Nanobody design against a Bacillaceae DUF86 domain-containing protein

The nanobody covers a mostly helical surface of a DUF86 domain-containing protein from Bacillaceae, where charged side chains border a largely nonpolar strip beside a proline-containing loop. All structures and outcomes here are computed, not measured, and real binding may differ.

Target: MRQFHFIDKIINAADSIETYIQGLSIEEFKKSRLIIDAVIWNLELIGETAKNIPIKEKEDNPHIPWEKIIGFRYTLINEYDNLDLSEIWEIATVDTITLRAKCAEIKSK

Starting nanobody: QVQLQESGGGLVQPGGSLRLSCAASGSISSAVEMGWYRQPPGKQREWVATINIRGGIRYADSVKGRFAISRDNAKNTVYLQMNDLKPEDTAVYYCNAIVRRRISWGQGTQVTVSS

Co-folded model of the target and the binder:
């Protein structure tokens, strides 16, 4: 049951993001520093976790944009004061959903 | 769950072109991503191309520059334009869609590139 340690961490972080933004509009999201910070923290965790996944596992799953996911973590860290909240919202509502679905598929094989 | 049906496969000579279509039984306007995958004879299914709800597109290196993915939400259809086809492109091509958290797969369409 431990062969999916990194995948489980990504799924759990994606699920947290979904819980935090459930039922919100983009405008409501932009008004809540608490939710913004919680979403960003989980996006950073996803990127860090993806960085630690062995290269062979990433090569076996090229439909997941590993380098984009890892690279966005650096953006969150280095550009924190200039983050585009609309972009964060799109990542949280589109890319996180996509990643979660693909990770769940990996586990079901 | 959306039901997907591929069409447009067939036999084509090397260097030829084909356009695959993937028709959905329901609206794809909420599909966060749609994609094409292929399964060559005797090999595992491999990723070809994806297009997300924002119009962001990614291709596998082996098809970049030769294939083009597009989606038409009004027609509930995703397309794969395949140009400069090579024998190694021979495969069953599958489309998929991610709606909410679920991945739906089509039944596949055969593409054979042979002289």
């Amino acid at each position: 049951m431990r062969q999916f340690h990194f995948i489980d961490k990504i799924i759990n972080a994606a699920d947290s993001i979904e819980t935090y933004i459930q039922g919100l509009s983009i405008e409501e999201f932009k008004k809540s520093r608490l939710i913004i910070d919680a979403v960003i923290w989980n996006l950073e965790l996803i990127g860090e976790t993806a960085k630690n996944i062995p290269i062979k596992e990433k090569e076996d799953n090229p439909h997941i944009p590993w380098e984009k996911i890892i690279g966005f973590r650096y953006t969150l860290i280095n550009e924190y004061d200039n983050l585009d909240l609309s972009e964060i919202w799109e990542i949280a509502t589109v890319d996180t959903i996509t990643l979660r679905a693909k990770c769940a598929e990996i586990k079901s094989k | 769950q959306v039901q997907l049906q591929e069409s447009g496969g067939g036999l084509v000579q090397p260097g030829g072109s084909l356009r695959l279509s993937c028709a959905a039984s329901g609206s794809i306007s909420s599909a966060v991503e749609m994609g094409w995958y292929r399964q060559p004879p005797g090999k595992q299914r491999e990723w070809v191309a994806t297009i997300n709800i924002r119009g962001g597109i990614r291709y596998a290196d082996s098809v970049k520059g030769r294939f083009a993915i597009s989606r038409d939400n009004a027609k509930n259809t995703v397309y794969l334009q395949m140009n400069d086809l090579k024998p190694e492109d021979t495969a069953v091509y599958y489309c998929n869609a991610i709606v909410r958290r679920r991945i739906s797969w089509g039944q596949g369409t055969q593409v054979t590139v042979s002289s």

Numbering is sequential along each chain, not by an antibody scheme. Initially, the binder's CDR1 meets target V94, T98 and K102, its CDR2 reaches from target E90 to the P62 loop, and its CDR3 spans target E18 to E105. Each mutant is built on and compared with the parent sequence, the best design so far.

With R58H in CDR2 and I98M in CDR3, the nanobody is far less likely to bind, by the model. Binder R58 hydrogen-bonds to the backbone of target P62 and H63 and rests on P65, while binder I98 lies against target T98, A101 and K102. The mutant cannot be placed reliably. Histidine may lack the reach of arginine, but either change could be responsible.

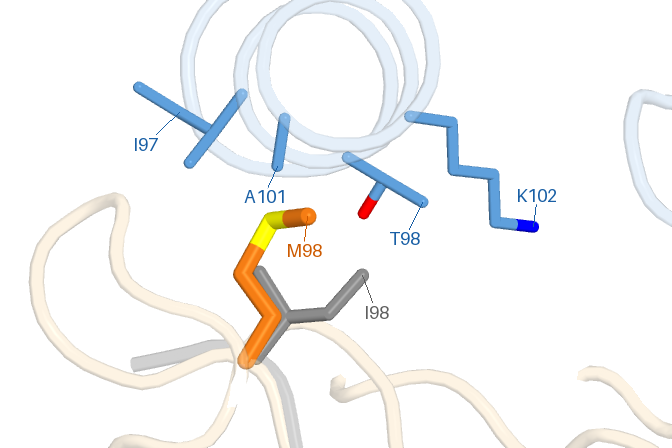
I98M laid onto the parent's pose near target I97, T98, A101 and K102, with the old side chain gray, the new one orange and target residues blue. These views use one predicted model apiece and draw its polar contacts as dashes; a bond that most other predictions lack is treated as absent in the text.

Combining I53W in CDR2 with R101N and I103W in CDR3 gives much weaker predicted binding. Asparagine gives up the salt bridges from binder R101 to target D15 and E18. Both tryptophans find partners, W53 on target E90 and V94, and W103 on target K102, E105 and the A101 backbone. However, binder W105 loses its hydrogen bond to target E105. Lost charge pairing and added bulk may both contribute.

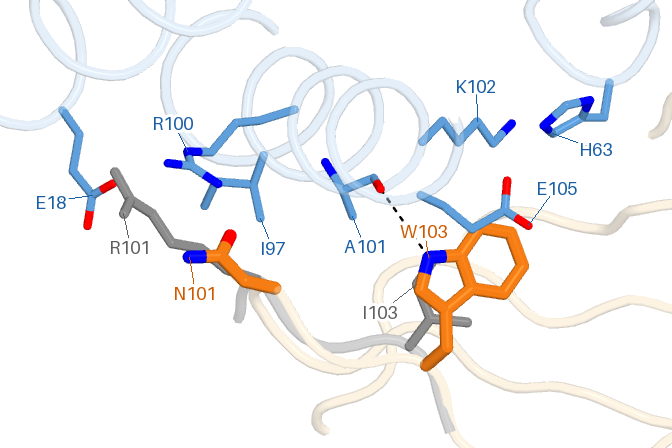
R101N and I103W beside target E18, R100, A101, K102 and E105.

A mutant carrying V32F in CDR1 along with I53S, R58Y and I98T is predicted to bind far worse. In the parent sequence, V32 and I53 both lean on target V94. Serine and threonine reduce the nonpolar surface facing that helix, and the arginine at the target loop is gone. With no dependable pose, the new contacts are unknown.

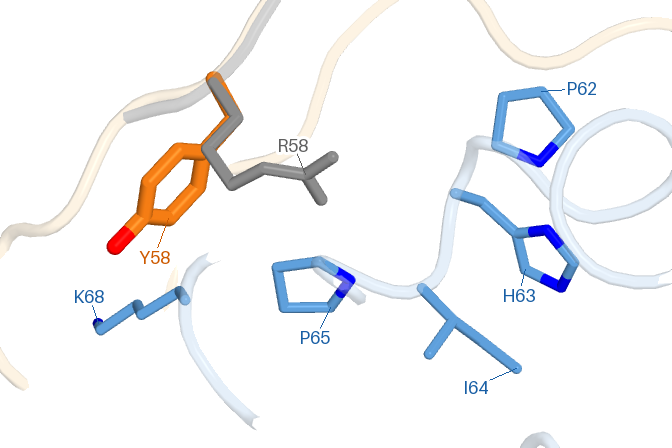
R58Y laid onto the parent's pose by target P62, H63, P65 and K68.

E33Q in CDR1, R58P in CDR2 and R100H in CDR3 make binding much less likely in the model, which settles on no clear pose. Glutamine lacks the charge that pairs binder E33 with target K102, and proline cannot donate hydrogen bonds to the target loop. Binder R100 only grazes target I97, so its replacement seems the least likely cause.

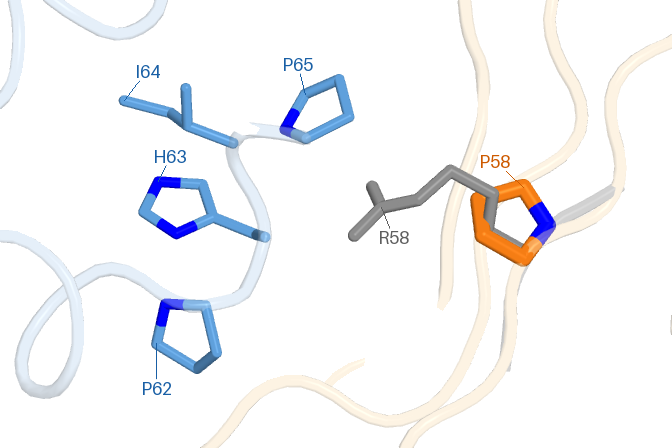
R58P laid onto the parent's pose by target P62, H63, I64 and P65.

Predicted binding is far weaker with E33S, I53F and R100Y. The nanobody docks differently: S33 and F53 sit on target W41, and Y100 makes a backbone hydrogen bond with target Y20. Losing the salt bridge between binder E33 and target K102 may help release it from the original site.

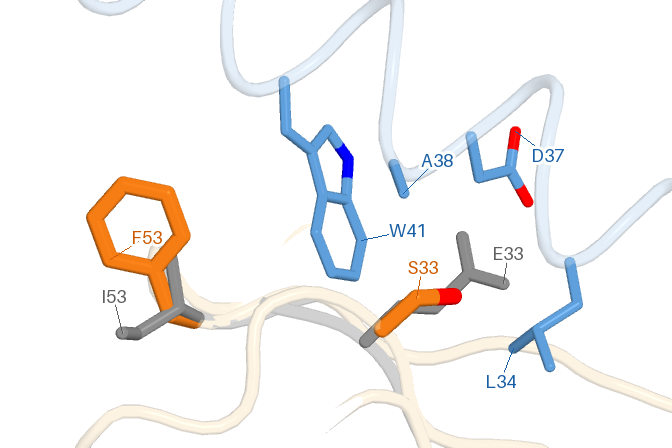
E33S and I53F near target L34, D37, A38 and W41, with the parent laid onto the mutant's pose.

The mutant with V32Q, I53Y, I98L and R101I is predicted to bind much worse. Binder Q32 and Y53 stay on target V94, and Y53 adds a hydrogen bond to target D95. But L98 no longer reaches target K102, and I101 cannot pair with target D15 and E18. These losses plausibly outweigh the new bond.

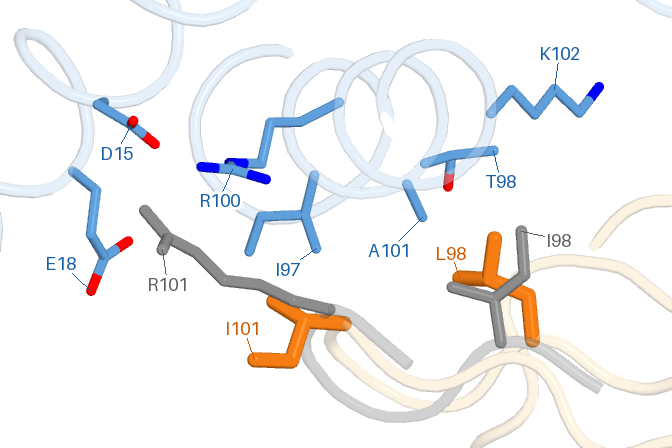
R101I and I98L among target D15, E18, T98, A101 and K102.

With A31I in CDR1 and R54Y in CDR2, the nanobody is predicted to bind more tightly. Binder R54 forms salt bridges with target E90 and D95 but sits near the positive target K68, whereas the neutral tyrosine lies against E90 and V94. Binder N52 now meets target V94, and binder R100 pairs with target E18, though the W105 hydrogen bond goes. Binder position 31 has no lasting contact before or after, making R54Y the likelier contributor. Both changes enter the parent sequence.

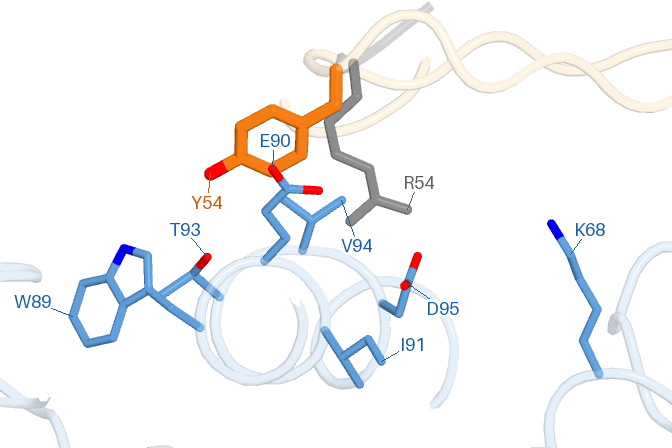
R54Y beside target K68, E90, V94 and D95.

Y54H, I98Y and R100N leave the nanobody far less likely to bind, by the model. Histidine keeps the contacts with target E90 and V94, and Y98 covers target T98, A101 and K102. The salt bridge from binder position 100 disappears, and framework Y37 leaves target H63. A large ring at binder position 98 may disturb how the neighbouring framework sits.

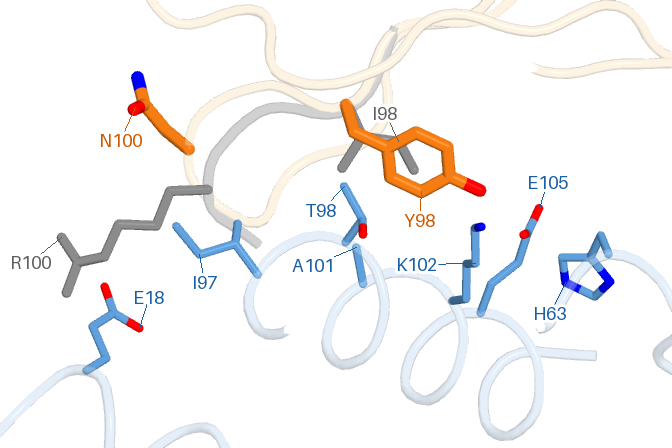
I98Y and R100N with target E18, H63, T98, A101 and K102.

Together, I53F, Y54R, R58Y and the CDR3 change V99E are predicted to weaken binding greatly. R54 recovers its salt bridges, F53 stays on target V94, and binder position 99 still only brushes target I97. Y58 rests on target P65 and K68 without the arginine's hydrogen bonds to the backbone, and binder Y37 leaves target H63. A looser hold on that loop is a plausible cause.

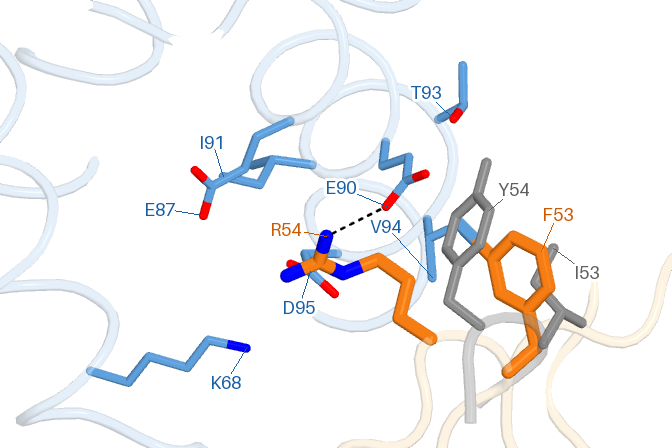
Y54R and I53F near target K68, E90, V94 and D95.

The pair E33D and Y54N is predicted to bind far worse, and no trustworthy pose emerges. Aspartate keeps the charge of binder E33 but is a carbon shorter, so it may fall short of target K102. Asparagine also removes the ring that covers target E90 and V94, and the effects cannot be separated.

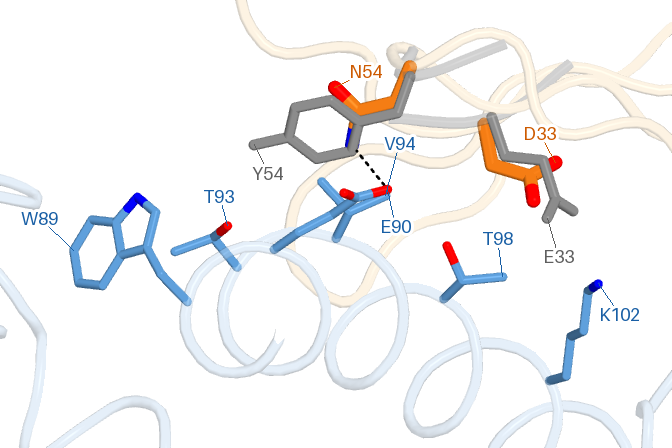
Y54N and E33D with target E90, V94, T98 and K102.

V32A with R100Q leaves predicted binding about the same, and the parent sequence stays. Alanine gives up the valine's contact with target I97, and glutamine loses the salt bridge to target E18. That bridge appears dispensable, perhaps because binder R101 already pairs with the same glutamate.

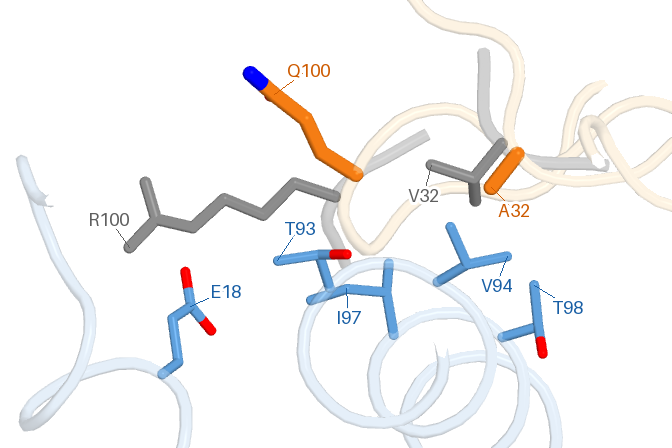
V32A and R100Q near target E18, V94, I97 and T98.

By the model, a nanobody with R58F and I103Y is much less likely to bind. Phenylalanine has no side-chain donor for the backbone of target P62 and H63, and tyrosine puts a large ring where binder I103 fits against target A101 and E105. The placement is too uncertain to show which matters more.

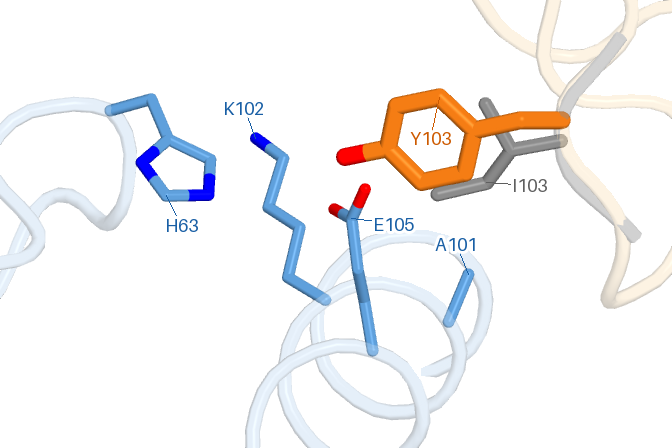
I103Y beside target H63, A101, K102 and E105.

Pairing R101D with I103Y gives far weaker predicted binding. Y103 contacts target A101, K102 and E105, but D101 loses the salt bridges to target D15 and E18, and binder V32 and Y37 slip off target I97 and H63, respectively. A negative side chain is probably ill suited to this acidic patch, though the ring may share the blame.

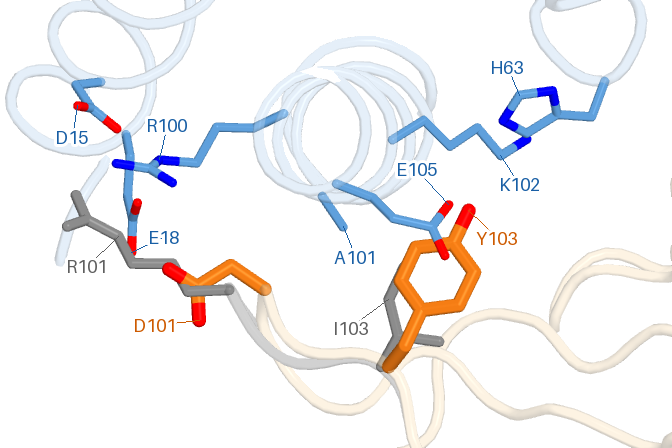
I103Y and R101D with target D15, E18, A101, K102 and E105.

The combination of Y54R, I98V and I103V is predicted to bind much more weakly. V103 keeps the contacts with target A101 and E105, but V98, one carbon smaller than isoleucine, hardly reaches the helix. R54 pairs with target D95 while bringing positive charge back near target K68. Thinner packing and charge repulsion may both count.

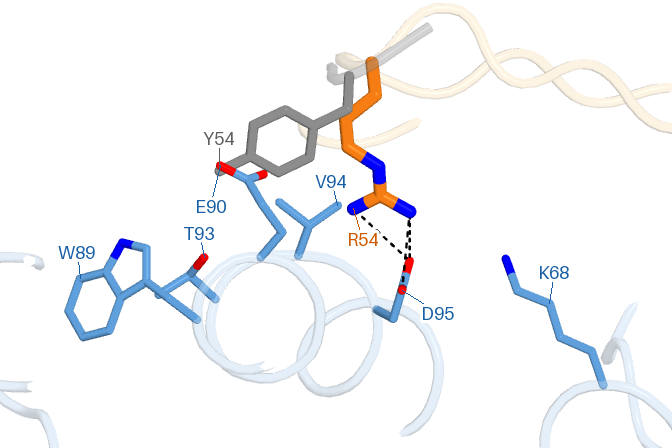
Y54R among target K68, E90, V94 and D95.

With N52Q in CDR2, plus Y54G, R100G and R101K, the nanobody is predicted to bind about as well as the parent sequence, which is retained. The glycines shed most of their positions' contacts, while Q52 trades contact with target V94 for a hydrogen bond to D95. K101 preserves the salt bridges to target D15 and E18, suggesting that lysine can stand in for arginine.

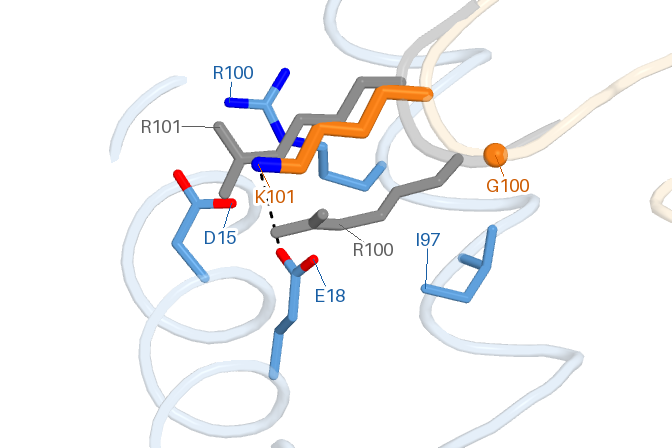
R101K and R100G near target D15, E18, I97 and R100.

S30R and V32L in CDR1, together with R100G, are predicted to improve binding. Leucine covers target T98 as well as I97, while R30, replacing a serine with no stable contact, only skims target T93 and V94. G100 forfeits the salt bridge to target E18, and binder E33 no longer rests on T98. Fuller nonpolar packing by leucine is a reasonable explanation, though it is not tested alone. All three changes are carried forward.

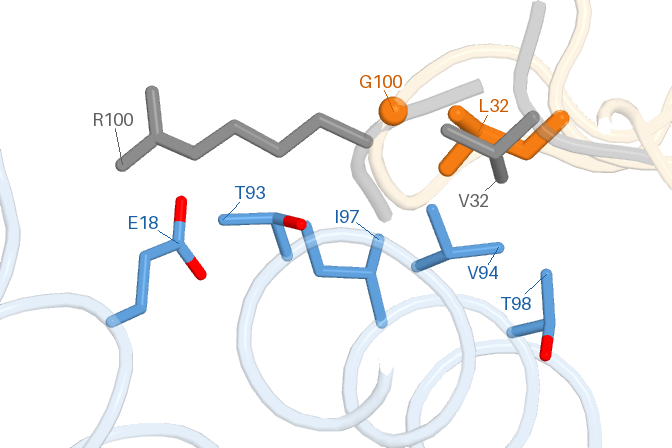
V32L and R100G beside target E18, V94, I97 and T98.

The mutant with Y54D and G56D in CDR2 and R101Y and R102V in CDR3 is predicted to bind more tightly. D56 forms a salt bridge with target K68 where glycine had no lasting contact, and binder R58 is no longer close to the like charge of target K102. Y101 exchanges salt bridges for a hydrogen bond to target E18 and lies on target I97 and R100, probably relieving repulsion from that arginine. Binder position 102 has no stable contact either way. D54 touches the similarly charged target E90, which does not explain a gain. All four changes are kept.

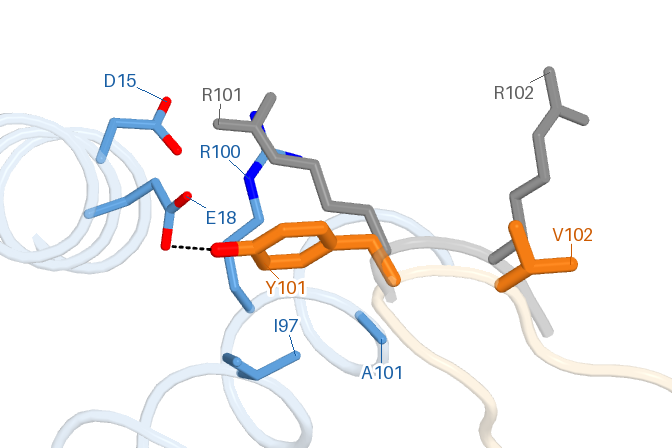
R101Y and R102V with target D15, E18, I97, R100 and A101.

This mutant is the best design overall and is predicted to bind far better than the starting nanobody, with a confidently modelled interface. Relative to the start, it carries S30R, A31I, V32L, R54D, G56D, R100G, R101Y and R102V.

Final nanobody: QVQLQESGGGLVQPGGSLRLSCAASGSISRILEMGWYRQPPGKQREWVATINIDGDIRYADSVKGRFAISRDNAKNTVYLQMNDLKPEDTAVYYCNAIVGYVISWGQGTQVTVSS

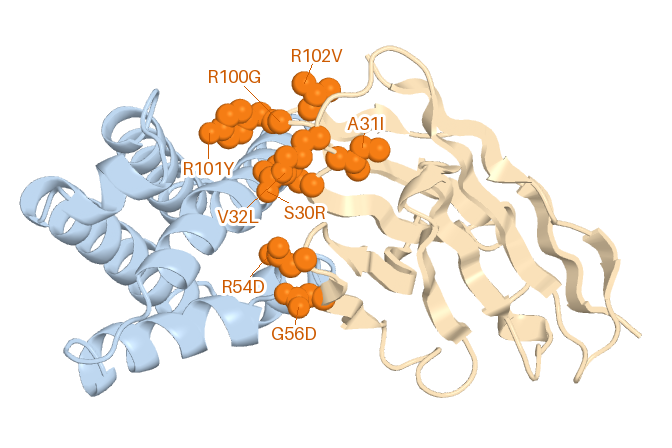
The whole final complex, with the target pale blue, the binder pale orange and the side chains that differ from the start as orange spheres.

Because every mutant combines changes, the preferences at single positions are inferences. The predictions favor keeping binder E33 paired with target K102, and binder R58 bonded to the backbone of target P62 and H63, with framework Y37 and W47 against the same loop. They also favor isoleucine at binder positions 53, 98 and 103, along the target helix from V94 to E105. Every mutant that replaces E33, R58 or one of these isoleucines is predicted to bind far worse, even when the replacement is chemically similar.

Around that core, the predictions favor a binder with leucine at 32 over target I97 and T98, aspartate at 56 facing target K68, and a side chain at 101 that can bond to target E18: tyrosine in the best design, or else arginine or lysine. Binder positions 54 and 100 are more permissive and can both accept glycine. The things to avoid, by the model, are aromatic bulk or smaller side chains in place of the isoleucines, a return to arginine at binder position 54, and a short, acidic or purely aliphatic residue at binder position 101.